The target is a CMP/dCMP-type deaminase domain-containing protein from Pseudomonadota, and the sequence shown may be just one domain of it. The site combines its first helix, where hydrophobic and charged side chains lie together, with a neighbouring strand. The binder is a helical miniprotein of 91 residues. All structures and binding effects described here are model predictions, not experimental findings.

Target sequence: MFMEIAHIVAKRSTCMRLNVGAVIVQDRRIVSIGYNGAPAGAPHCAGNDCPGKHYCQETIHAEENALRHLPAGLRRVNNQVVDLDLYVTDSPCAACFDKIKDHGGVRRIFFANPYRITNHLVSKRIGIYRVTPAGYIVDWSTKELVDVET

Starting binder: QETLPEALERVLDAAPRADSADSRIVQFLVYIQRLVARHPDFSPEELLRRADAALAEFRRRRGPELGPEAPEVFDLAREIVKVLIRYAEAQ

At the outset, the binder's fourth helix lies along the target's first, from Met1 to Arg12, while its second helix meets the target's strand around Arg29 to Tyr35. Every replacement is made in the binder, and each mutant is built from and compared with the best design so far.

What happens with Arg17Lys in the first helix and Glu72Ile in the fourth? The mutant ranks worse. Position 17 has no lasting contact with the target either way. Glu72 forms a salt bridge with the target's Arg12, which uncharged isoleucine only grazes. That loss may matter, although the binder's Val26 gains contact with the target's Ile33.

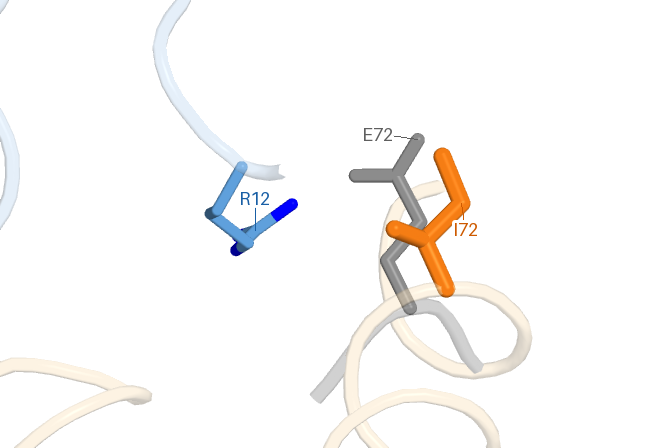
Glu72Ile beside the target's Arg12, with the old side chain in gray, the new one in orange and target residues in blue. In every panel, a dashed line is a polar contact in that particular model; a bond that most other predictions lack is treated as absent in the text.

How do Leu84Val and Arg86Leu, both in the fourth helix, affect the design? Computed binding goes down sharply. Leu84 normally rests against the target's Met1, and Arg86 pairs with the target's Glu4. The mutant cannot be placed reliably, so its contacts are unknown, but valine has less reach and leucine cannot form a salt bridge.

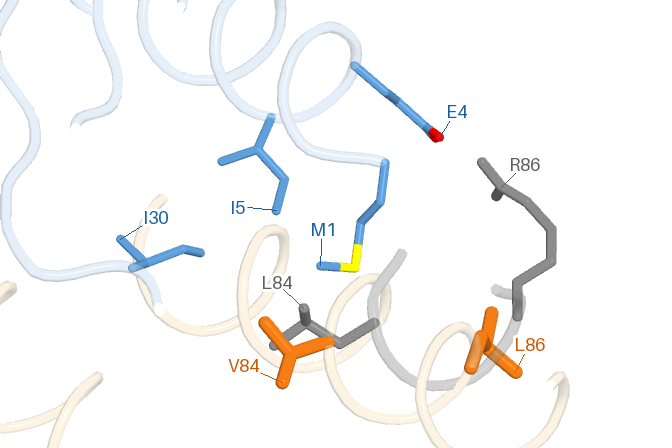
Leu84Val and Arg86Leu with the target's Met1, Glu4, Ile5 and Ile30.

What about Gln33Ile in the second helix, together with Glu72Lys? By the model, this mutant is far less likely to bind, and its position on the target is uncertain. Gln33 lies against the target's Arg29 and Ile30 and hydrogen-bonds to the Ile30 backbone, a bond that an isoleucine side chain cannot make. Lysine at 72 would also bring positive charge toward the target's Arg12. Either could contribute.

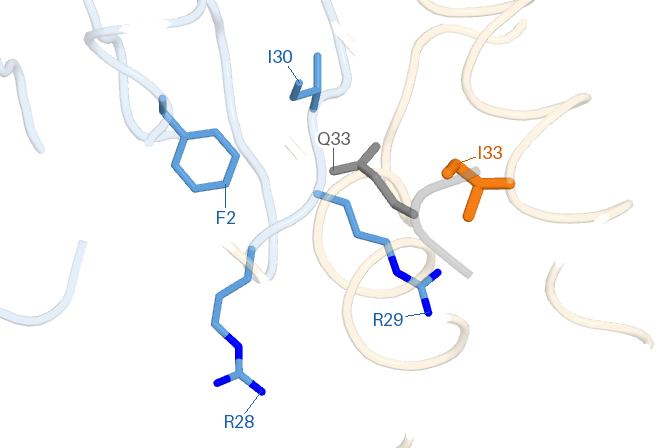
Gln33Ile, laid onto the earlier design's pose, with the target's Phe2, Arg28, Arg29 and Ile30.

Where do Leu76Ala and Arg86Lys leave the binder? It ranks far worse. Leu76 covers the target's Ile8, Val9 and Arg12, whereas alanine reaches only Arg12. Lys86 preserves the salt bridge to the target's Glu4, so lost hydrophobic packing at 76 is the likelier cause. New contacts from the binder's Val26 and Ile80, to the target's Ile33 and Ile8 respectively, do not make up the difference.

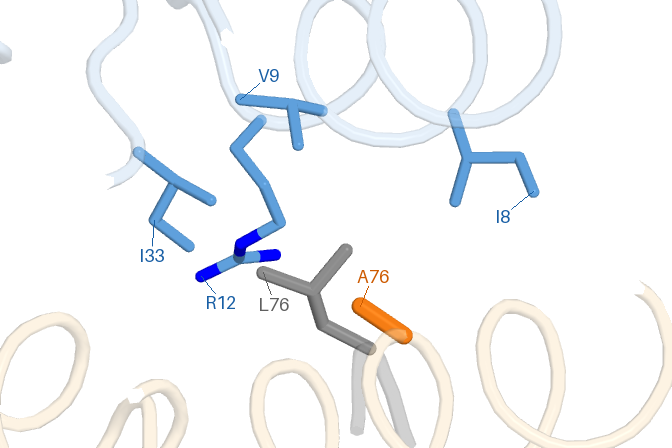
Leu76Ala with the target's Ile8, Val9, Arg12 and Ile33.

What follows from Glu72Asp and Ile80Leu in the fourth helix? There is a large drop in computed binding. Aspartate keeps the charge that Glu72 offers the target's Arg12, on a shorter arm. Leucine is the same size as Ile80, which sits against the target's Ile5, but branches differently. With no dependable model of the complex, contacts cannot explain the drop.

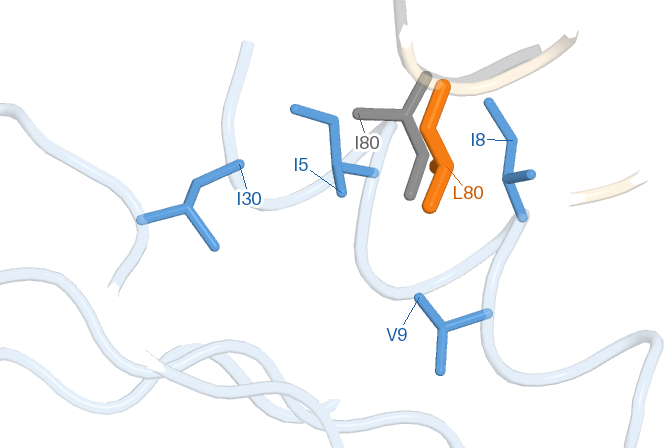
Ile80Leu with the target's Ile5, Ile8, Val9 and Ile30.

How does the binder respond to Arg34Glu in the second helix and His39Asn in a loop? It ranks better. Arg34 holds a positive charge close to the target's Arg29, and glutamate turns that repulsion into a salt bridge. Position 39 makes no consistent contact before or after, so the charge reversal probably accounts for the gain, though it is not tested alone. Both replacements are carried forward in the best design so far.

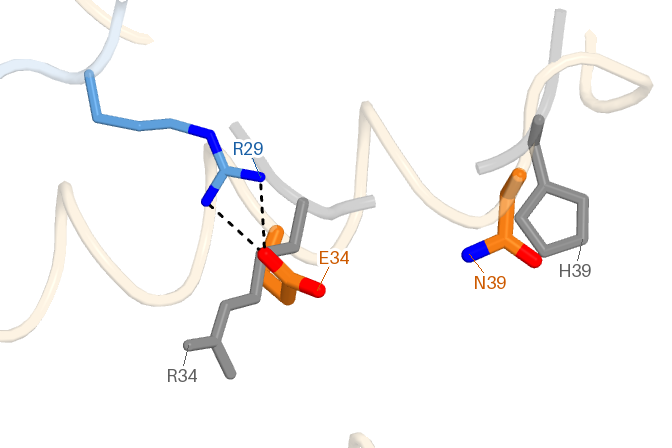
Arg34Glu and His39Asn with the target's Arg29.

What do Val30Trp and Ile80Trp bring, one on each contacting helix? The mutant is much less likely to bind, by the model. Val30 only brushes the target's Ile30, while tryptophan lies against Arg29 and Val31 and hydrogen-bonds to the Ile30 backbone. Trp80 extends beyond the target's Ile5 to Ile8, Val9 and Ile33. Meanwhile, the binder's Val26, Gln33 and Leu76 lose their respective contacts with the target's Ser32, Arg29 and Val9. The bulky rings may be displacing their neighbours.

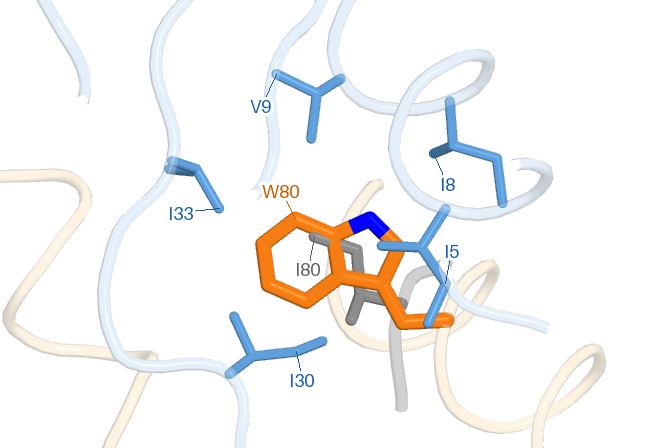
Ile80Trp with the target's Ile5, Ile8, Val9, Ile30 and Ile33.

What is the effect of Gln33Asn with Glu79Lys? Computed binding goes down a long way. The shorter asparagine still touches the target's Arg29 but loses Ile30, including the backbone hydrogen bond. Lys79 keeps glutamate's packing against the target's Ile8 but cannot form its salt bridge to Lys11. Both lost polar interactions are plausible causes.

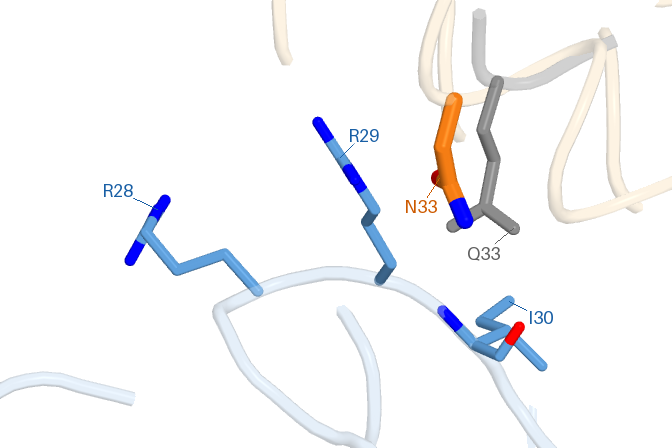
Gln33Asn with the target's Arg28, Arg29 and Ile30.

And if the replacements are Gln33Met and Leu84Phe? This mutant ranks far worse. Methionine retains the packing against the target's Arg29 and Ile30, without the hydrogen bond. Phe84 adds the target's Ile5 to its Met1 contact, and the binder's Val26 picks up the target's Ile33. Isoleucine, asparagine and methionine at 33 all appear in poorer mutants, suggesting that glutamine's length and amide both matter, although each comes with another replacement.

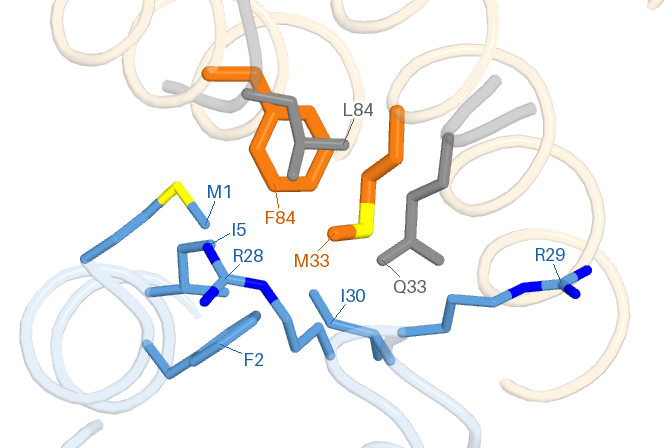
Gln33Met and Leu84Phe with the target's Met1, Phe2, Ile5, Arg28, Arg29 and Ile30.

How does the design fare with Asp22Asn in the second helix and Glu69Asp in a loop? Computed binding is about unchanged, and neither is kept. In the best design so far, both original residues form salt bridges with the target's Arg12, and Asp22 also leans on its Tyr35. Asn22 contacts the target's Ile33 instead, Asp69 hardly reaches Arg12, and the binder's Leu84 gains the target's Ile5. These bridges therefore seem dispensable, or the new packing offsets their loss.

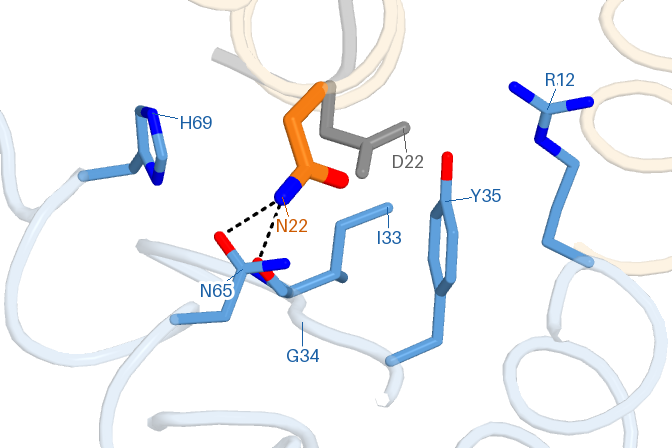
Asp22Asn with the target's Arg12, Ile33, Gly34, Tyr35, Asn65 and His69.

What do Glu72Asp and Ile80Leu do now that the binder carries Glu34 and Asn39? The mutant ranks worse. Here position 72 only skims the target's Arg12 with either acid. Leu80 spreads from the target's Ile5 to Ile8 and Val9, while the binder's Leu76 loses Val9. This suggests that leucine's shape disturbs the fit, though an effect of Asp72 cannot be excluded.

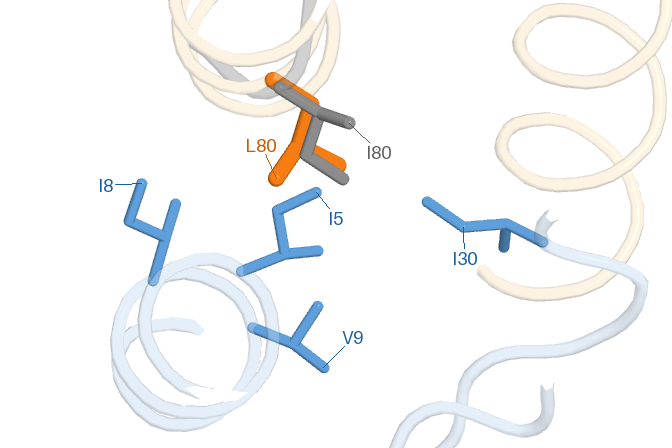
Ile80Leu with the target's Ile5, Ile8, Val9 and Ile30.

Suppose Glu72Asp is paired with Ile80Lys instead? The model makes binding far less likely and finds no trustworthy placement. The larger setback than with Leu80 points to the lysine. It would put a charge where isoleucine meets the target's hydrophobic Ile5, and burying a charge without a partner is generally costly.

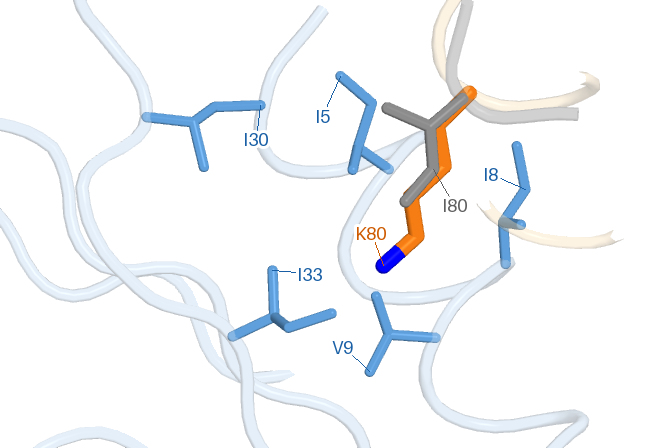
Ile80Lys, laid onto the earlier design's pose, with the target's Ile5, Ile8, Val9, Ile30 and Ile33.

What comes of Val83Phe and Tyr87Val, toward the end of the fourth helix? Computed binding goes down. Phe83 keeps valine's contacts with the target's Glu4 and Ile5 and adds Met1 and Ile8. Val87 still touches the target's Met1 but lacks tyrosine's hydrogen bonds to the Met1 backbone and to Glu4. The binder's Leu84 also loses Met1. The wider packing apparently does not repay these losses.

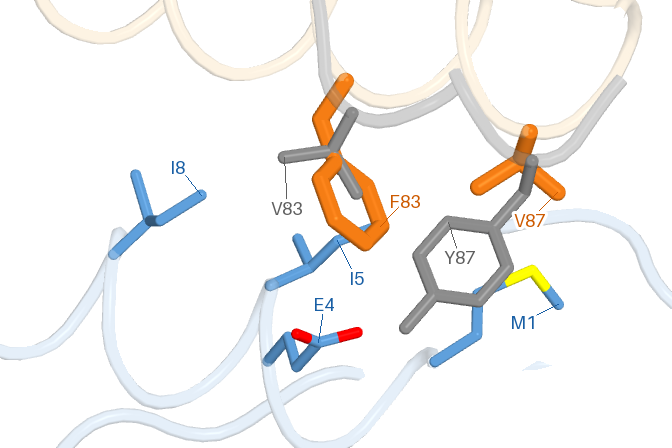
Val83Phe and Tyr87Val with the target's Met1, Glu4, Ile5 and Ile8.

How about Pro16Ala in the first helix and Gln27Leu in the second? Computed binding goes up. Pro16, Ala16 and Gln27 have no regular contact with the target, and Leu27 only brushes its Pro71. The binder's Val26 now rests against Pro71, while Glu69 loses its bridge to the target's Arg12 and Leu76 loses Val9. These shifts do not clearly explain the gain. Alanine may steady the helix, or leucine may favour the nonpolar surface near Pro71. Both replacements join the best design so far.

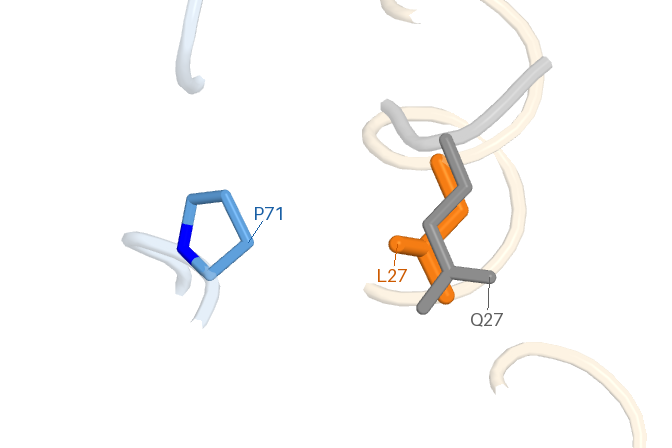
Gln27Leu with the target's Pro71.

What changes with Glu34Trp and Arg86His? The mutant is less likely to bind, by the model. Glu34 and Arg86 form salt bridges with the target's Arg29 and Glu4 respectively, and neither new residue holds a contact. Tryptophan is uncharged and histidine is short and mostly neutral, so the result fits a role for charge pairing at one or both positions.

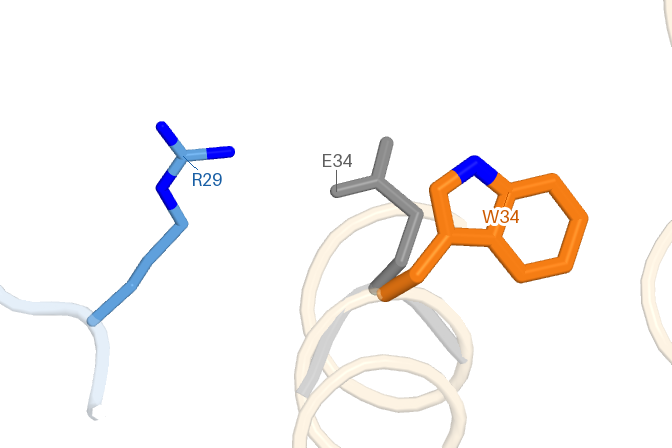
Glu34Trp with the target's Arg29.

Where does the combination of Leu84Ala and Tyr87Lys rank? Far worse than the best design so far. Alanine gives up leucine's contact with the target's Met1. Lys87 lies against the target's Met1 and Phe2, but loses the hydrogen bond to Glu4 and brings positive charge near Arg28. Elsewhere, the binder's Glu72 regains its bridge to the target's Arg12 and Val26 loses Pro71. Poorer packing and charge repulsion may both contribute.

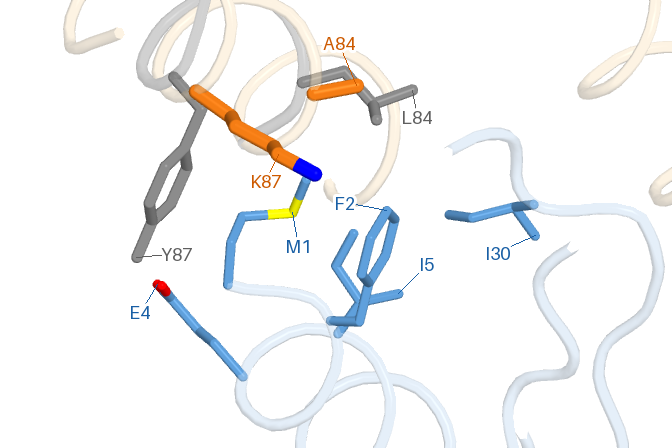
Tyr87Lys and Leu84Ala with the target's Met1, Phe2, Glu4, Ile5 and Ile30.

The best design overall carries Pro16Ala, Gln27Leu, Arg34Glu and His39Asn. It ranks far better than the starting binder, and its interface is predicted with confidence.

Final binder: QETLPEALERVLDAAARADSADSRIVLFLVYIQELVARNPDFSPEELLRRADAALAEFRRRRGPELGPEAPEVFDLAREIVKVLIRYAEAQ

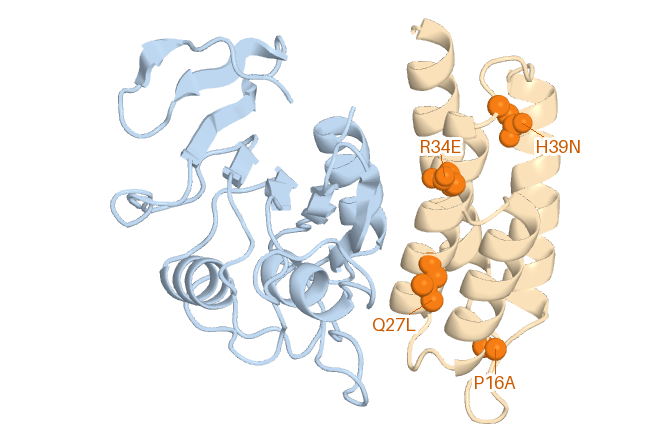
The whole final complex, with the target in pale blue, the binder in pale orange and side chains that differ from the start as orange spheres.

For this target, the predictions favor medium-sized hydrophobic side chains along its first helix: the binder's Leu76 on Ile8 and Arg12, Ile80 and Val83 on Ile5, and Leu84 on Met1. Around these they favor matching polar groups, with the binder's Glu79 facing Lys11, Arg86 facing Glu4, and Tyr87 covering Met1 while hydrogen-bonding to Glu4.

On the strand side, they favor glutamine at binder position 33 to reach the target's Ile30 backbone, and an acid at 34 opposite its Arg29. The binder's Ile25 and Val26 add nonpolar contact with the target's Ile33, Ser32 and Pro71, and Asp22 meets Tyr35 and His69. Salt bridges to the target's Arg12 appear less essential.

Because replacements come in pairs, these individual preferences remain inferences. The predictions argue against shrinking 76 or 84, placing a charge at 80, crowding the interface with large rings, and setting positive side chains beside the target's arginines and lysine.